Side-chain replacements in a nanobody modelled against a YolD-like family protein

The target is a YolD-like family protein from Peribacillus.

Target sequence: MINDRGAKKWTSIMLPEHVKLLSAWTEEQKLVEKPVLDEQELERIRILVMDSLNYTLPIRVVYWKDGLFTKRTGIVAKVDELNKLIKLDLLSGETFIPIDSIKSVRI

Starting nanobody, numbered sequentially rather than by an antibody scheme: QVQLVESGGGLVQAGDSLRLSCAASGRHINLYQKGWFRQAPGKERERVASINGITGSTDYADSVKGRFTISRDNAKRTLYLQMNTLKPEDTAVYYCAAGVDNEYDYWGQGTQVTVSS

All structures here are computed, so every effect on binding is a prediction rather than a measurement.

The first variant, p.Gly26Leu in CDR1, is predicted to be deleterious. Gly26 only grazes target Leu91, and leucine packs against it. However, binder Tyr32 loses contact with target Gly74, and binder Asp105 loses a hydrogen bond to the backbone of target Thr73. The loop may depend on glycine's flexibility here. The starting design remains the template, the best design so far, on which each new variant is built.

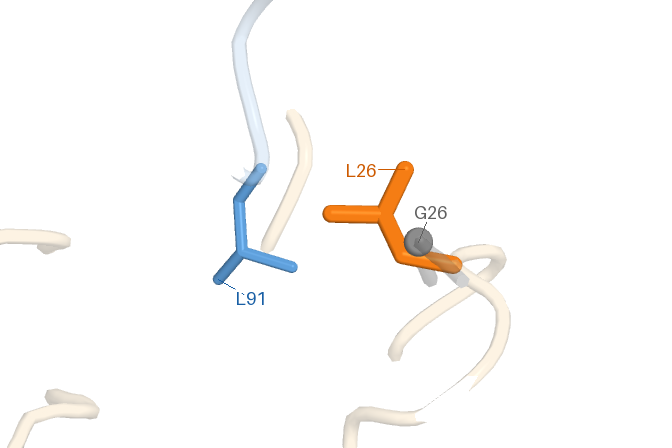
Close-up of p.Gly26Leu beside target Leu91, with the old side chain gray, the new one orange and target residues blue. Each close-up shows one of several predicted models, with close polar atoms joined by dashes; the text goes by what most predictions agree on, which may be fewer bonds.

With p.Leu31Gln and p.Tyr32Pro together in CDR1, computed binding goes down sharply. In the template, Leu31 rests on target Thr56 and Pro58, while Tyr32 spans target Pro58, Thr73, Gly74 and Leu91. The variant has no reliable bound model. Losing an aromatic ring and constraining the backbone with proline could both be costly, but the two replacements cannot be judged separately.

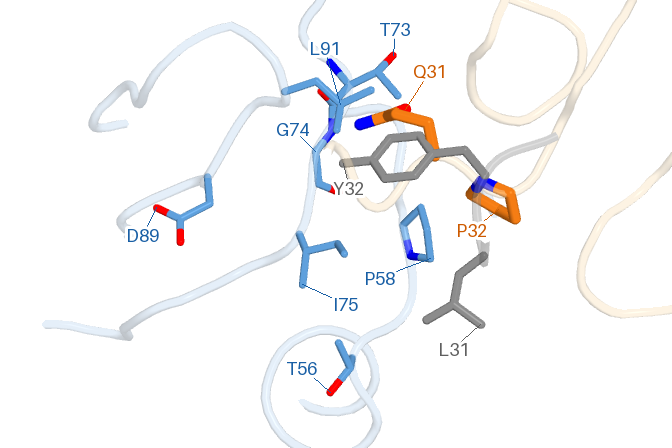
p.Leu31Gln and p.Tyr32Pro laid onto the template's pose, near target Thr56, Pro58, Thr73 and Leu91.

The CDR3 replacement p.Tyr106Ile is predicted to be neutral. Tyr106 packs against target Thr73 and Leu91 and hydrogen-bonds to their backbones; isoleucine keeps only the Leu91 packing. Some neighboring contacts also lapse, while binder Ile54 in CDR2 reaches target Leu57. The tyrosine's hydrogen bonds therefore appear dispensable when a hydrophobic side chain still covers Leu91. The template keeps Tyr106.

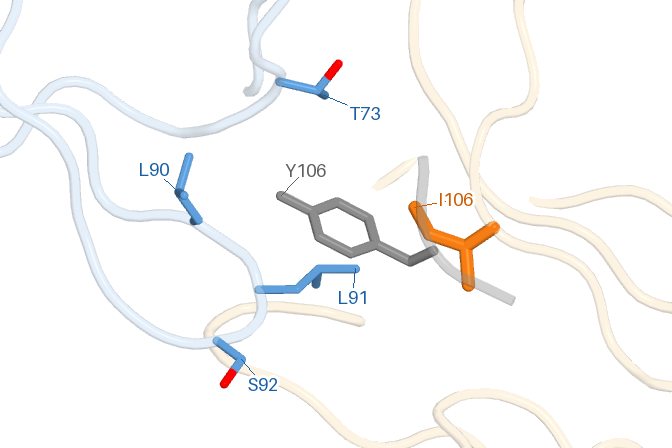
p.Tyr106Ile with target Thr73, Leu90, Leu91 and Ser92.

For p.Tyr32Phe, the modelled interaction gets weaker. Phenylalanine lies against the same target residues as tyrosine, namely Pro58, Thr73, Gly74 and Leu91, so the contacts do not explain the decline. The only chemical difference is the hydroxyl group, which seems to matter even without an evident hydrogen bond to the target.

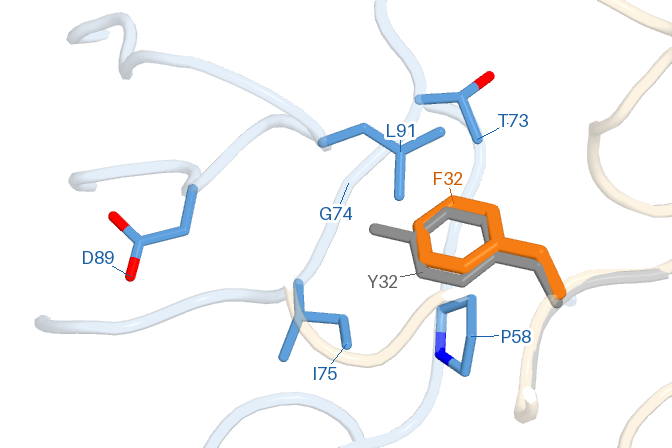
p.Tyr32Phe with target Pro58, Thr73, Gly74 and Leu91.

On its own, p.Leu31Pro is predicted to be very harmful. Leucine packs against the target loop at Thr56 and Pro58, whereas the proline variant cannot be placed on the target with confidence. Proline has a short reach, lacks an amide hydrogen and restricts the backbone, so it may distort this stretch of CDR1.

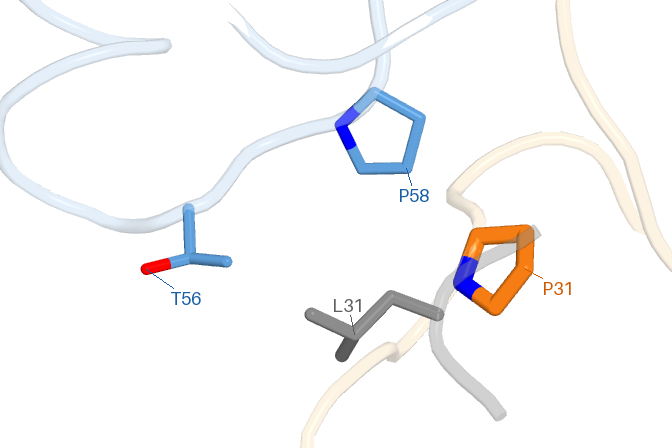
p.Leu31Pro beside target Thr56 and Pro58.

At the same position, p.Leu31Arg is predicted to be beneficial. Arginine preserves the packing on target Thr56 and Pro58 and adds hydrogen bonds to the backbone of target Tyr55 and Thr56, where a helix gives way to a loop. Its aliphatic stem probably stands in for leucine while its guanidinium group reaches backbone carbonyls. Binder Ile54 also meets target Leu57, although binder Asp105 loses its bond to the target Thr73 backbone. This variant becomes the template.

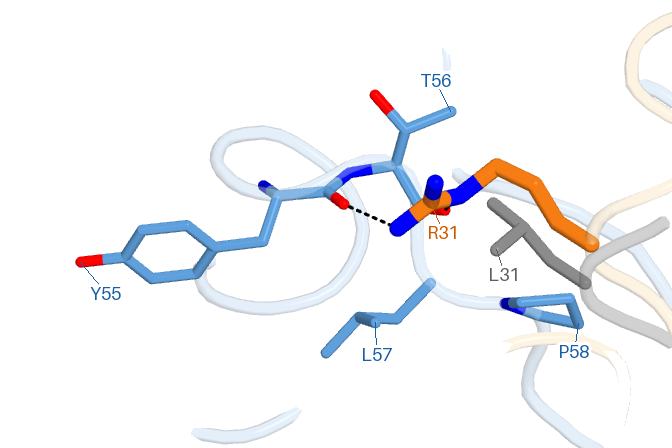
p.Leu31Arg with target Tyr55, Thr56, Leu57 and Pro58.

Combining p.Tyr32Arg in CDR1 with p.Gly99Ala in CDR3 is expected to hurt badly. In this template, Tyr32 covers target Pro58, Thr73, Gly74, Ile75 and Leu91, and Gly99 just brushes target Thr73. No dependable complex emerges for the variant. A charged side chain may suit that largely nonpolar patch poorly, and an added methyl may crowd position 99; either could be responsible.

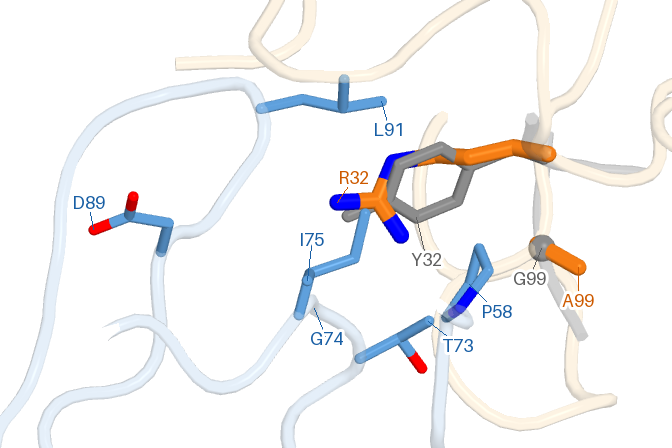
p.Tyr32Arg and p.Gly99Ala laid onto the template's pose, near target Pro58, Thr73, Ile75 and Leu91.

Computed binding is essentially unchanged by p.Asp101Asn in CDR3. Asp101 touches target Ile107 in the current template, and asparagine touches both Arg106 and Ile107. The two side chains are similar in shape, and the result suggests that a negative charge is not required beside the target's C terminus. Asp101 is retained.

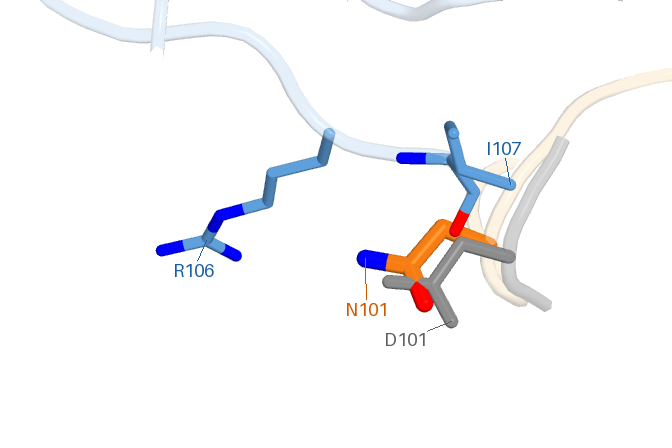
p.Asp101Asn beside target Arg106 and Ile107.

The replacement p.Tyr32Ile is predicted to be strongly deleterious. Isoleucine still reaches target Pro58 and Leu91 but gives up the strand from Thr73 to Ile75. Binder Arg27 gains contacts with target Asp89 and Leu91, while binder His28, Ile29 and Asp101 lose theirs with target Thr56, Leu91 and Ile107, respectively. Hydrophobicity alone is apparently insufficient, as a short, branched side chain cannot cover the same surface as the ring.

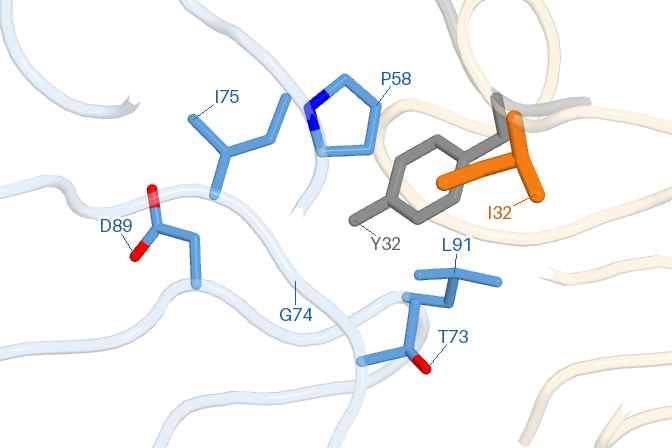
p.Tyr32Ile with target Pro58, Thr73, Gly74, Ile75 and Leu91.

With p.Gly99Thr, the modelled interaction gets much weaker. Where glycine hardly meets target Thr73, threonine forms a hydrogen bond to target Arg60. Around it, binder Glu103 stops packing on that arginine, binder Asp101 moves from target Ile107 to Arg60, and binder Arg27 engages target Asp89 and Leu91. The new bond does not compensate, perhaps because CDR3 needs glycine's small size or backbone freedom to hold its shape.

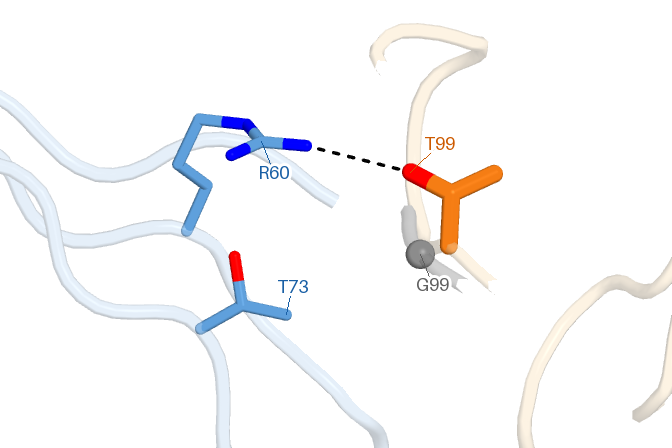
p.Gly99Thr with target Arg60 and Thr73.

The CDR1 pair p.His28Asn and p.Arg31Tyr is expected to hurt. Asparagine keeps the histidine's contacts with target Thr56 and Ile75. Tyrosine likewise packs on target Thr56 and Pro58, but lacks the arginine's hydrogen bonds to the Tyr55 and Thr56 backbone. That loss is a plausible cause, though a contribution from position 28 cannot be excluded.

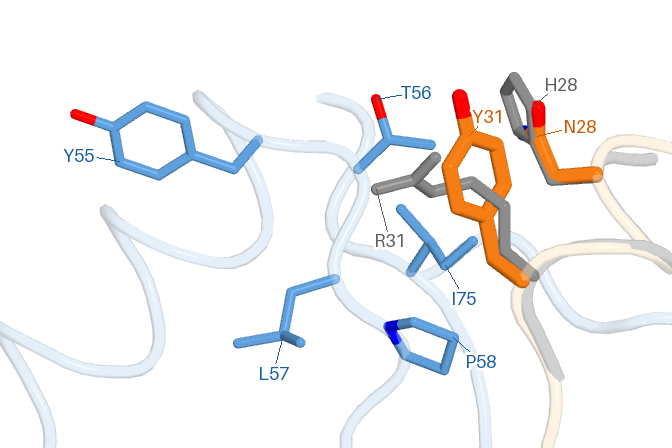
p.His28Asn and p.Arg31Tyr with target Tyr55, Thr56, Pro58 and Ile75.

When p.Tyr32Thr is joined by p.Tyr106His, computed binding goes down steeply. Both template tyrosines lie against target Thr73 and Leu91, and Tyr106 also hydrogen-bonds to the Thr73 backbone. With smaller, polar residues in their places, the binder's position on the target is uncertain. The earlier single replacements make position 32 the likelier source of the loss, although histidine at 106 is not tested alone.

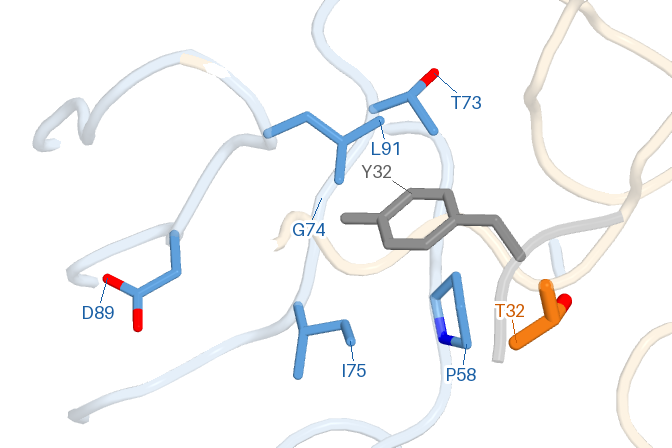
p.Tyr32Thr laid onto the template's pose, near target Pro58, Thr73, Gly74, Ile75 and Leu91.

Together, p.Lys34Arg in CDR1 and p.Tyr104Phe in CDR3 are predicted to be helpful. Neither position makes a consistent target contact before or after, and the only interface change is the loss of a salt bridge between binder Arg27 and target Asp89. The contacts thus offer no explanation. These conservative replacements might support the loops from within the nanobody, but neither can be credited individually. Both join Arg31 in the new template.

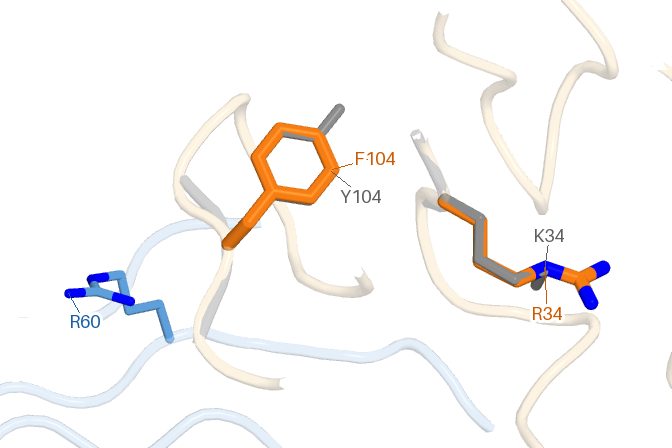
p.Lys34Arg and p.Tyr104Phe, shown with target Arg60.

The variant carrying p.Arg31Pro and p.Asp101Lys is predicted to be highly deleterious. Arg31 grips the target around Tyr55 to Pro58, and Asp101 in this template forms a salt bridge with target Arg106 and touches Ile107. Neither new residue holds a stable contact. The binder shifts, pulling its Tyr32 off target Leu91 and its Val100 off target Ile59. Proline at 31 is already unfavorable alone, and lysine may add repulsion from target Arg106.

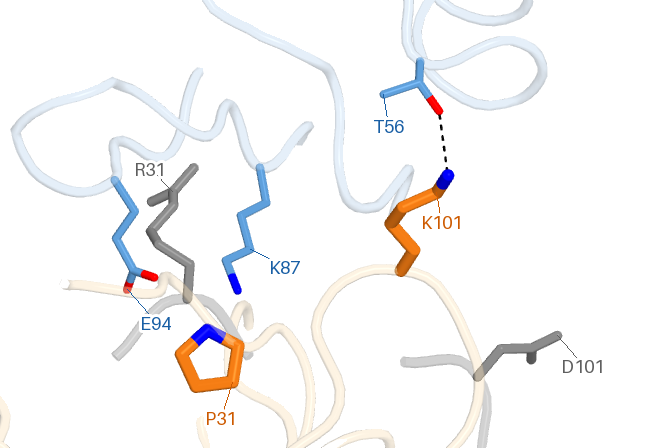
p.Arg31Pro and p.Asp101Lys with the template laid onto the variant's pose, showing target Thr56, Lys87 and Glu94.

Pairing p.Arg31Gln with p.Tyr106Gly makes the modelled interaction far weaker. In the template, Arg31 bonds to the backbone of target Tyr55 and Thr56, and Tyr106 to that of target Thr73 and Leu91. The variant yields no trustworthy binding geometry. Glutamine is shorter than arginine, and glycine, unlike the tolerated isoleucine, has no side chain to cover Leu91, so both sites may suffer.

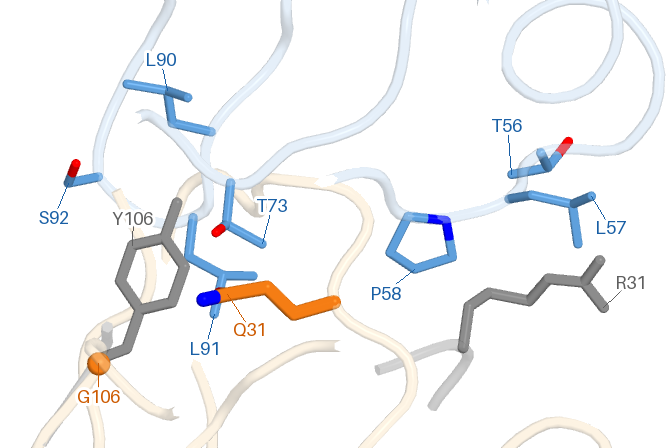
p.Arg31Gln and p.Tyr106Gly laid onto the template's pose, near target Thr56, Pro58, Thr73 and Leu91.

The adjacent CDR3 replacements p.Gly99Lys and p.Val100Ala are expected to hurt severely. Val100 sits among target Pro58, Ile59, Arg60 and Thr73, with Gly99 at the edge of Thr73. In the variant the binder is displaced: alanine only skims target Leu91, and lysine finds no lasting partner. Binder Tyr32 leaves target Thr73, and framework Val2 meets target Leu91 in place of Gln3. Added bulk at 99 and lost packing at 100 could each contribute.

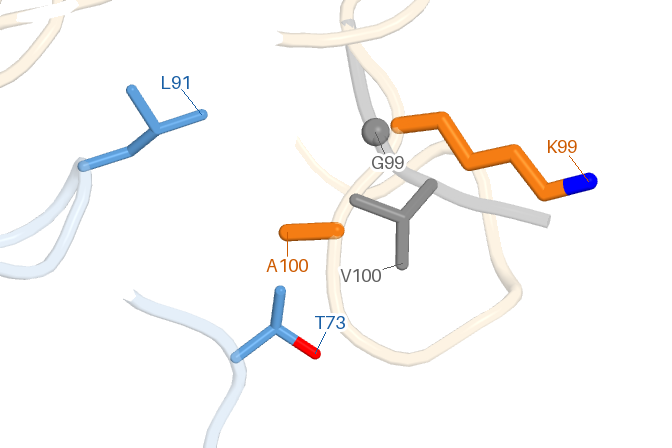
p.Gly99Lys and p.Val100Ala with the template laid onto the variant's pose, showing target Thr73 and Leu91.

For p.Gly99Asn with p.Asp105Trp, computed binding drops markedly. Asp105 forms a salt bridge with target Arg60 and both packs against and hydrogen-bonds to target Thr73, which Gly99 lightly touches. Neither tryptophan nor asparagine keeps a regular contact, and the binder moves, taking its Gln3 off target Leu91 and Ser92 and its His28 off target Thr56. A bulky, uncharged ring seems a poor substitute for the carboxylate, but the loss of Gly99 might be enough by itself.

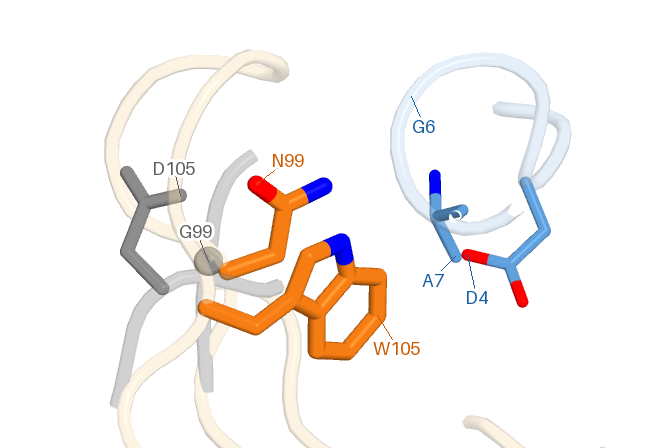
p.Gly99Asn and p.Asp105Trp with the template laid onto the variant's pose, showing target Asp4, Gly6 and Ala7.

The combination of p.Asp101Gly and p.Phe104Tyr is predicted to be harmless, with no clear gain. Glycine gives up the salt bridge to target Arg106 and scarcely reaches Ile107, while position 104 still has no persistent target contact. Binder Arg27 regains its salt bridge with target Asp89, and binder Val100 loses contact with target Thr73. Unless the effects cancel, neither Asp101 nor Phe104 is essential. The template is unchanged.

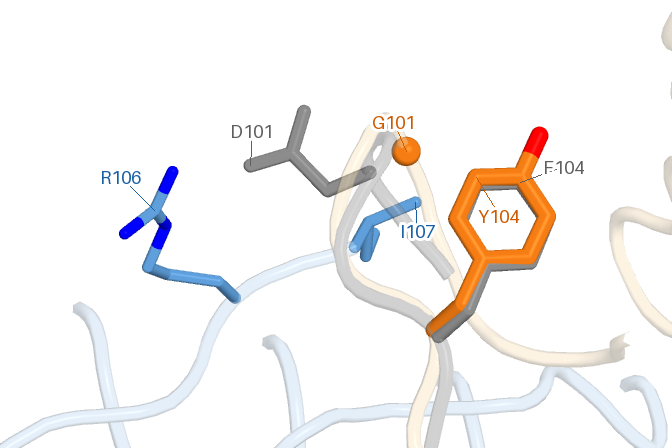
p.Asp101Gly and p.Phe104Tyr with target Arg106 and Ile107.

In CDR1, p.Gly26Trp with p.Arg31Pro is predicted to be very harmful. The template has Gly26 in slight contact with target Leu91 and Arg31 against target Tyr55, Thr56 and Pro58, but the variant has no convincing bound arrangement. This agrees with the earlier results for a larger residue at 26 and for proline at 31, without showing how much the tryptophan contributes.

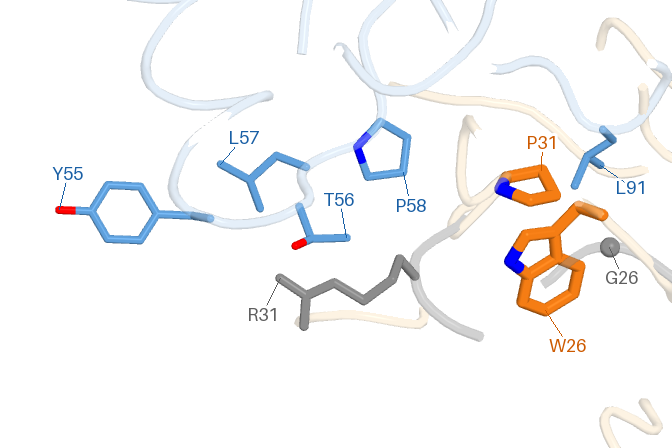
p.Gly26Trp and p.Arg31Pro laid onto the template's pose, near target Tyr55, Thr56, Pro58 and Leu91.

The best design overall carries p.Leu31Arg, p.Lys34Arg and p.Tyr104Phe. Its computed binding is far better than that of the starting nanobody, and its interface is modelled with confidence.

Final sequence: QVQLVESGGGLVQAGDSLRLSCAASGRHINRYQRGWFRQAPGKERERVASINGITGSTDYADSVKGRFTISRDNAKRTLYLQMNTLKPEDTAVYYCAAGVDNEFDYWGQGTQVTVSS

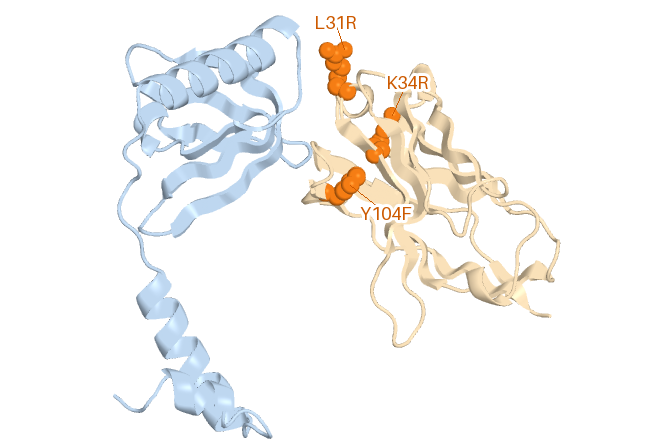
The whole final complex, with the target pale blue, the binder pale orange and the side chains that differ from the start as orange spheres.

On this target, the predictions favor a binder that covers the patch formed by Pro58, Thr73 and Leu91 and supplies polar partners at its edges. Binder position 32 is best left as tyrosine, since even phenylalanine falls short. Position 31 favors arginine, which combines packing on target Thr56 and Pro58 with hydrogen bonds to the Tyr55 and Thr56 backbone. In CDR3, the models support a compact hydrophobic Val100 against target Pro58 to Arg60 and an acidic Asp105 facing target Arg60 and Thr73, although neither is tested alone. Position 106 accepts tyrosine or isoleucine against target Leu91. Binder Gln3, His28, Ile29, Ile54 and Glu103 complete the contact surface.

The predictions also favor keeping glycine at binder positions 26 and 99, where larger residues can add a contact and still fare worse. Position 101 is more permissive and need not be acidic, while Arg34 and Phe104 are favored as a pair for reasons the contacts do not reveal. The changes to avoid are proline at 31, loss of the tyrosine at 32, and added bulk at either glycine.